# Substitutions in a minibinder against a clostridial helix-turn-helix protein

The target is a helix-turn-helix domain-containing protein from Clostridia, or possibly one domain of it.

Target sequence: MARKDECREFKSMDDLPLMLTPYDLRDFLGKGQRQTYELINRDDFPKVKDGPHIKIPKWLLIEYINDKVRKGEPL

The site combines hydrophobic target residues, including Met13, Phe28, Trp59, Ile62 and Val69, with polar ones such as Asp27, Glu63 and Asn66. The binder has 75 residues and meets this surface with two helices.

Starting binder: MSEEELKRLNEEKGEELERSFQEALDGWRERIKKGLTPEEDEQYERILRNMANLFPGLREDIEEVIREMEEKRAS

Modelled complex:
Amino acid sequence: MARKDECREFKSMDDLPLMLTPYDLRDFLGKGQRQTYELINRDDFPKVKDGPHIKIPKWLLIEYINDKVRKGEPL
Amino acid sequence: MSEEELKRLNEEKGEELERSFQEALDGWRERIKKGLTPEEDEQYERILRNMANLFPGLREDIEEVIREMEEKRAS
């Protein structure tokens, strides 16, 4: 199963919503679905509950990614 | 935090987000110099290409980091 072949490209800021769904996150990171939810379920991962749905604020996601890379911690 | 509040905050943070990512590029370079696992290399490239599309003002700088990663991968 080739995740890259199934992942949507983000060609501009308009393609990335202000609040990402888990599917948007999966496509942004190029992860599998299980790996994406493992990331989302971390205690420090930026998420907002909207009823039964999880949303990920775009700017918090970017800050989170940069911090993990700086610290040498896994995404 | 409501979706409306997050949207407003995101608009207010737009310039900060771009600046924050620009300042984070040195951290990306240092991590790449230390060596990436194959999984990290694939993931970092995807993230950086998305960031170049999100921040066109940083595209040249981000593409330089990607070229550094490609050069490291080839050596």

All structures here are computed, and each outcome reflects a prediction about the interface rather than a measurement. Each variant is compared with the parent sequence, meaning the best design so far.

## R31Y and E42D

How does the R31Y/E42D variant bind compared with the parent sequence? It is predicted to bind about as well, and neither substitution is kept. In the binder's first helix, Tyr31 touches target Gly72 and Glu73, whereas arginine lies against Val69. In the second, the shorter Asp42 loses the salt bridge to target Lys4, so that bridge is perhaps dispensable or compensated for.

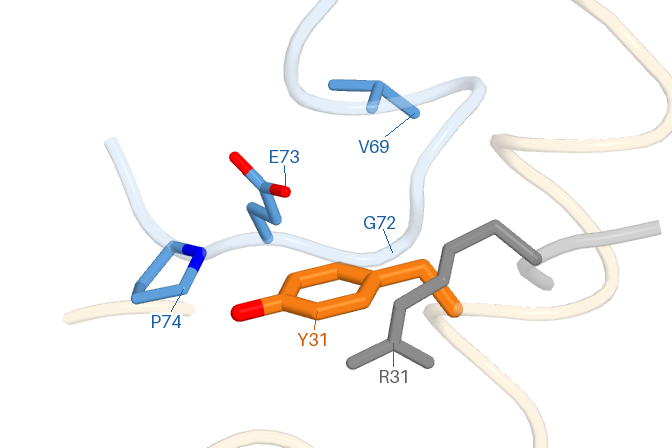
R31Y near target Val69, Gly72, Glu73 and Pro74, with the old side chain gray, the new one orange and target residues blue. Only one of the repeated predictions is pictured each time, with dashes for its possible hydrogen bonds; some don't hold up in repeat predictions, and the text doesn't count them.

## L6V

Is binding preserved in the L6V variant? In the prediction it is essentially preserved, and the parent sequence stays. Binder Leu6, early in the first helix, rests on target Met19, while the shorter valine finds no steady partner. That contact seems to contribute little.

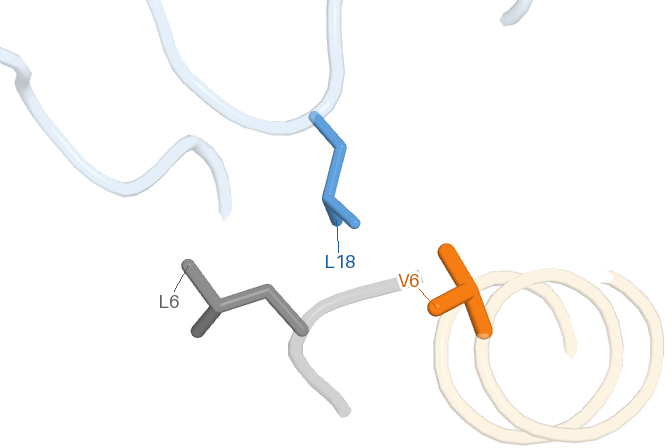
L6V beside target Leu18, with the old binder overlaid on the new pose.

## N50D

Would you call N50D a gain or a loss? It is a predicted loss, so asparagine stays. In the binder's second helix, Asn50 lies against target Phe28 and hydrogen-bonds to its backbone; aspartate only grazes Phe10 and Phe28. Its side chain cannot donate a hydrogen bond and brings negative charge near target Asp27, either of which could explain the loss.

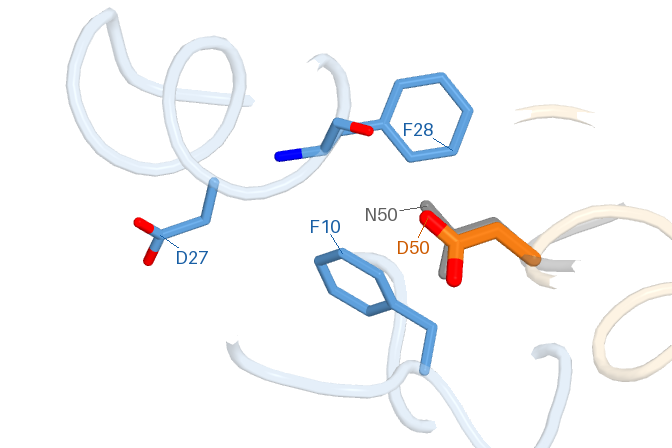
N50D among target Phe10, Asp27 and Phe28.

## S20N

How does the S20N variant compare with the parent sequence? It is expected to bind more weakly and is dropped. Binder Ser20, in the first helix, only brushes target Asn66, and asparagine does little more. Elsewhere, binder Trp28 loses its hydrogen bond to target Asn66, and binder Arg31 and Tyr44 leave target Val69. The larger side chain may shift how the helices sit.

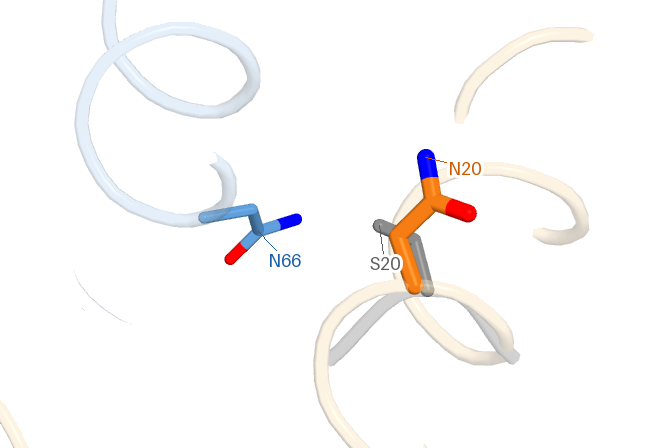
S20N beside target Asn66, with the old binder overlaid on the new pose.

## L17T and R46H

Does binding hold up with L17T and R46H? Predicted binding holds and improves, so both enter the parent sequence. Binder Thr17 touches target Trp59 and Ile62, as leucine does. On the second helix, binder His46 keeps arginine's hydrogen bond to the target Asp27 backbone and its contact with Gly30, gives up the bond to Arg8, and gains Leu29. A compact polar ring may suit this spot, but neither substitution can be credited alone.

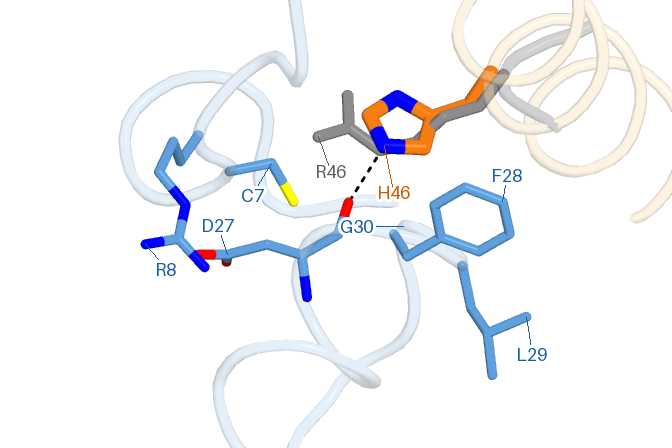
R46H amid target Cys7, Arg8 and Asp27 through Gly30.

## N53T

Is N53T a gain or a loss, in your view? The prediction suggests a wash, and asparagine stays. Binder Asn53, late in the second helix, hydrogen-bonds to the target Phe10 backbone and touches Lys11, while threonine merely skims Ser12. A new bond from binder Ser20 to target Glu63 may offset this.

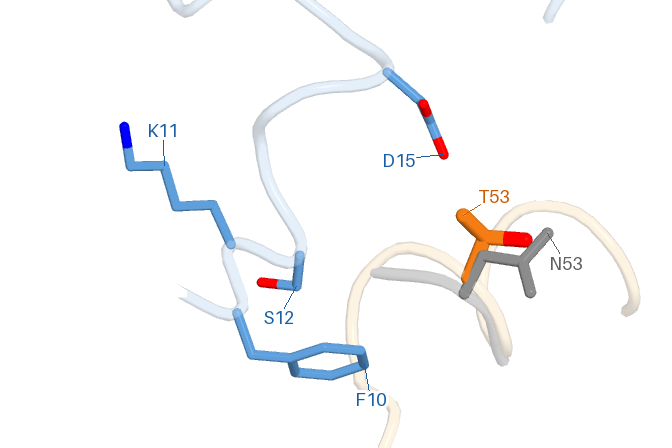
N53T near target Phe10, Lys11, Ser12 and Asp15.

## L6A

How well does the L6A variant bind? Its modelled binding about matches the parent sequence, which stands. Binder Leu6 now lies against target Val48, and alanine touches Met19 instead. Such changeable partners again suggest a peripheral position.

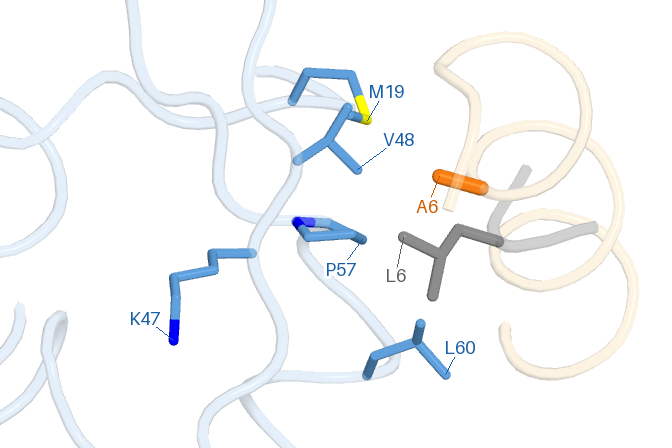
L6A with target Met19, Val48 and nearby residues.

## L54F

Is binding preserved with L54F? No, it is predicted to fall, and leucine stays. At the end of the second helix, binder Leu54 nestles among target Met13, Leu16 and Phe28. Phenylalanine keeps these and adds Phe10, Ser12 and Ile62, so lost contacts cannot explain the result. The rigid ring may be too bulky for this hydrophobic patch.

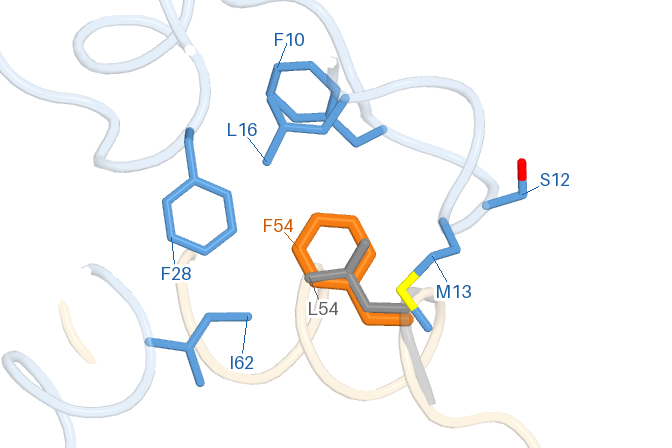
L54F among target Phe10, Ser12, Met13, Leu16, Phe28 and Ile62.

## L9F and K13A

Would you expect L9F with K13A to help or hurt? Neither, by the prediction, and the parent sequence stands. In the binder's first helix, Phe9 loses leucine's contact with target Leu60. Binder Ala13 still touches target Trp59 but lacks lysine's reach to Leu60 and Glu63. New hydrogen bonds from binder Asn10 and Ser20 may compensate.

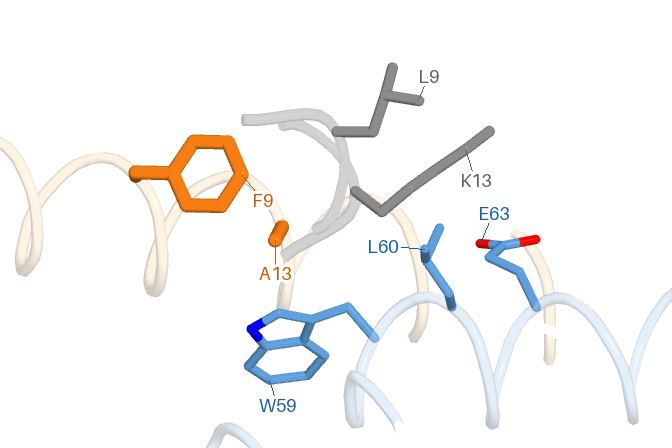
K13A and L9F near target Trp59, Leu60 and Glu63.

## E39Q and Q43G

How does the E39Q/Q43G variant compare? It is computed to bind much as the parent sequence does, and is not kept. Binder Glu39 hydrogen-bonds to target Gln35, and binder Gln43 touches target Lys31 and Leu75. Neither replacement makes a lasting contact, suggesting that this part of the second helix bears little load.

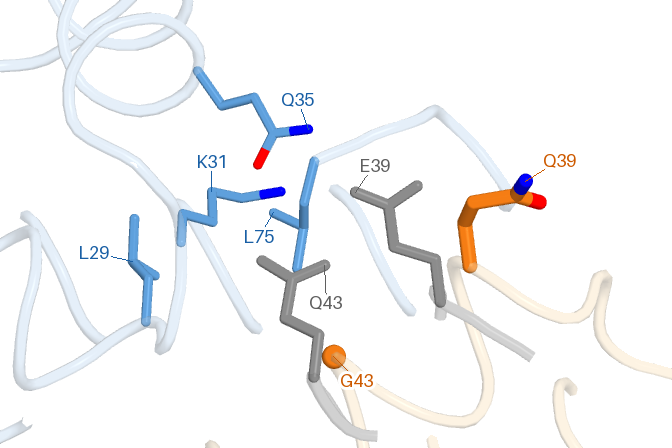
Q43G and E39Q near target Leu29, Lys31, Gln35 and Leu75.

## N50R

Is binding maintained with N50R? Yes, predicted binding is essentially maintained, and asparagine stays. Binder Arg50 still lies against target Phe28, trading asparagine's bond to that backbone for a backbone hydrogen bond and a salt bridge with target Asp27. Asparagine and arginine both donate hydrogen bonds, which may be why they fare better than aspartate.

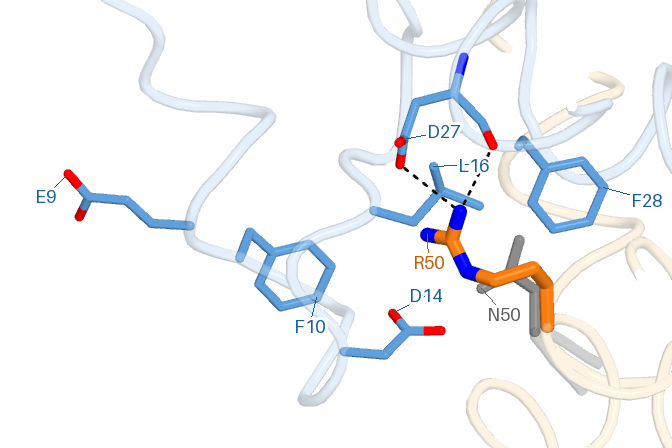
N50R with target Phe10, Asp27, Phe28 and nearby residues.

## F21L

Would you judge F21L a gain or a loss? It is a predicted gain and joins the parent sequence. Both side chains touch target Asn66 from the first helix. With leucine, binder Ser20 gains hydrogen bonds to target Asn66 and Arg70, while binder Trp28 exchanges target Ile65 and Asn66 for Leu75. The smaller residue may let the helix settle more favorably.

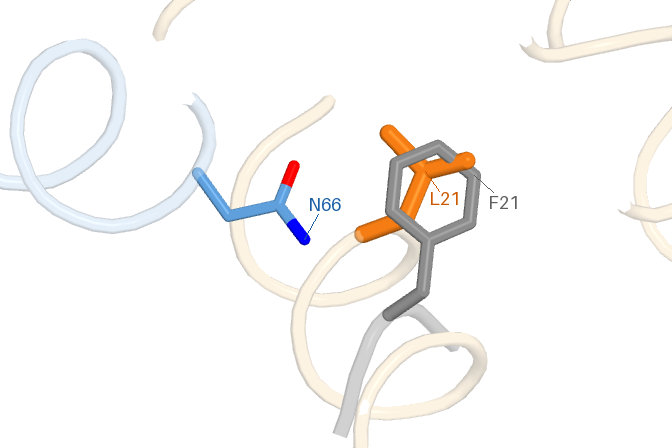
F21L beside target Asn66.

## L6F and S20R

How does the L6F/S20R variant bind relative to the parent sequence? It is predicted to bind far more weakly and is discarded. Binder Phe6 rests on target Leu18, which leucine hardly reaches. Binder Arg20 forms a salt bridge with target Glu63 but forfeits serine's bonds to Asn66 and Arg70, and binder Leu21 loses its contact. Earlier variants at both positions make bulk at 20 the likelier cause, though this pair does not isolate it.

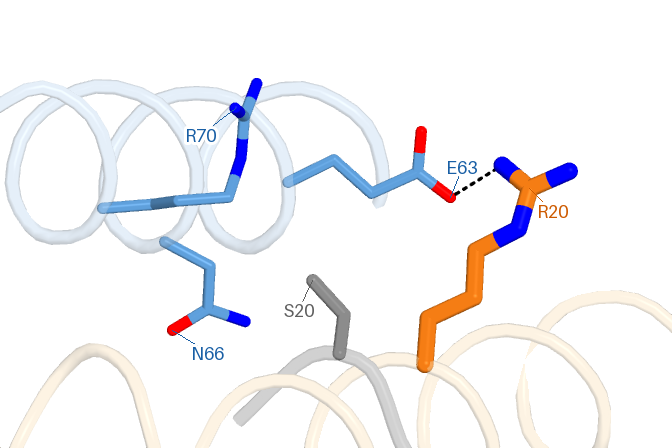
S20R among target Glu63, Asn66 and Arg70.

## R31I and N53R

Is binding preserved with R31I and N53R? Yes, it is about level in the prediction, and neither is adopted. Binder Ile31 keeps target Val69 but loses arginine's bonds to the Lys68 and Glu73 backbones. Binder Arg53 trades asparagine's bond to the target Phe10 backbone for a salt bridge with Glu9. These changes may be minor, or may cancel.

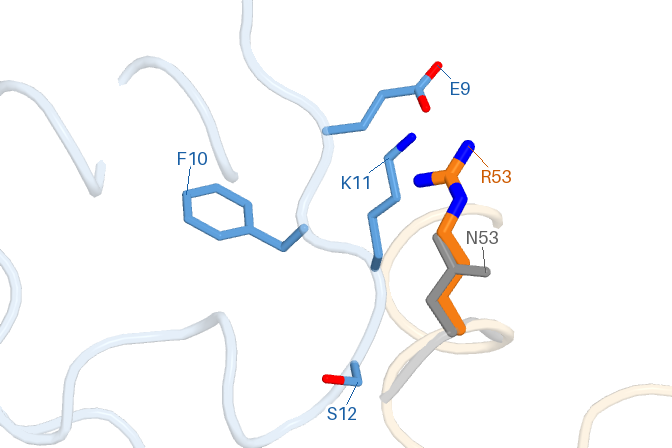
N53R along target Glu9, Phe10, Lys11 and Ser12.

## H46F

Is H46F a gain or a loss, do you think? It is computed as a loss, so histidine stays. Binder Phe46 adds contacts with target Lys4, Phe28 and Leu29, but cannot hydrogen-bond to the Asp27 backbone as histidine and arginine do. That bond seems worth more than extra packing, although binder Arg31 also loses its bonds to the target backbone.

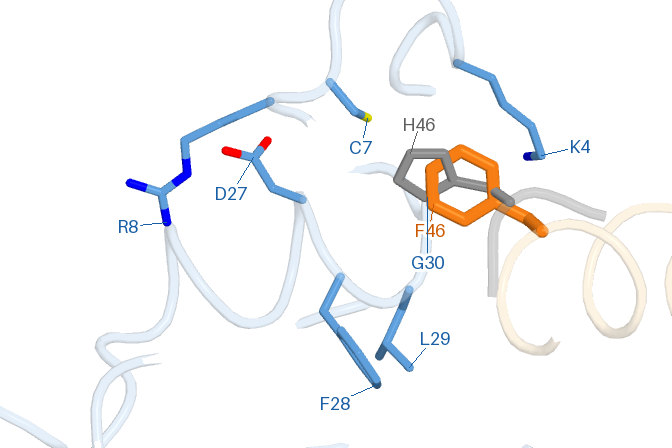
H46F amid target Lys4, Cys7, Arg8 and Asp27 through Gly30.

## N10Q and R31M

How does the N10Q/R31M variant compare with the parent sequence? It is predicted to bind far more tightly, and both substitutions are kept. Binder Asn10 only brushes target Leu18 and Lys58, whereas the longer glutamine lies against Trp59 and hydrogen-bonds to it. Binder Met31 keeps target Val69 without arginine's backbone bonds. Binder Tyr44 and Asn53 also gain hydrogen bonds, to the target Leu75 backbone and Glu9 respectively. Glutamine's reach is a plausible explanation, but neither substitution is tested alone.

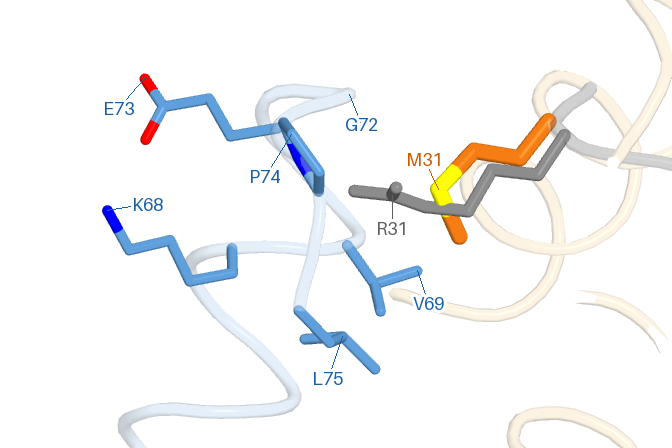
R31M near target Lys68, Val69 and Gly72 through Leu75.

## What this target wants from a binder

The best design carries N10Q, L17T, F21L, R31M and R46H. Its interface is modelled with confidence, and its predicted binding is far better than the start's.

Final binder: MSEEELKRLQEEKGEETERSLQEALDGWREMIKKGLTPEEDEQYEHILRNMANLFPGLREDIEEVIREMEEKRAS

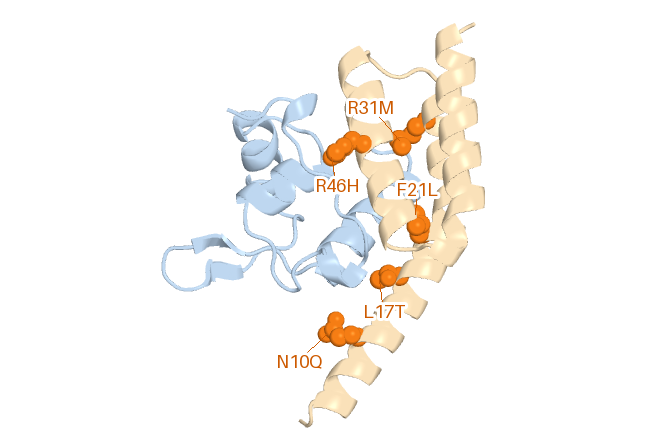
The final complex, with the target pale blue, the binder pale orange and side chains that differ from the start as orange spheres.

Along the binder's first helix, the predictions favor Gln10 and Thr17 against target Trp59, and Trp28 and Met31 over target Val69, though the substitutions at 10, 17 and 31 are tested only in pairs. Opposite target Asn66, they favor a small hydrogen-bonding serine at binder position 20 and leucine over phenylalanine at 21.

Along the second helix, they favor hydrogen-bond donors at binder positions 46 and 50, facing the target backbone at Asp27 and Phe28. Beside these, hydrophobic binder Met51, Leu54 and the loop residue Phe55 cover the patch around target Met13, Phe28 and Ile62.

Binder positions 6, 9, 13, 39, 42, 43 and 53 appear more forgiving. The predictions argue against larger side chains at 20, aspartate at 50, and phenylalanine at 46 or 54, even where the replacement touches more of the target.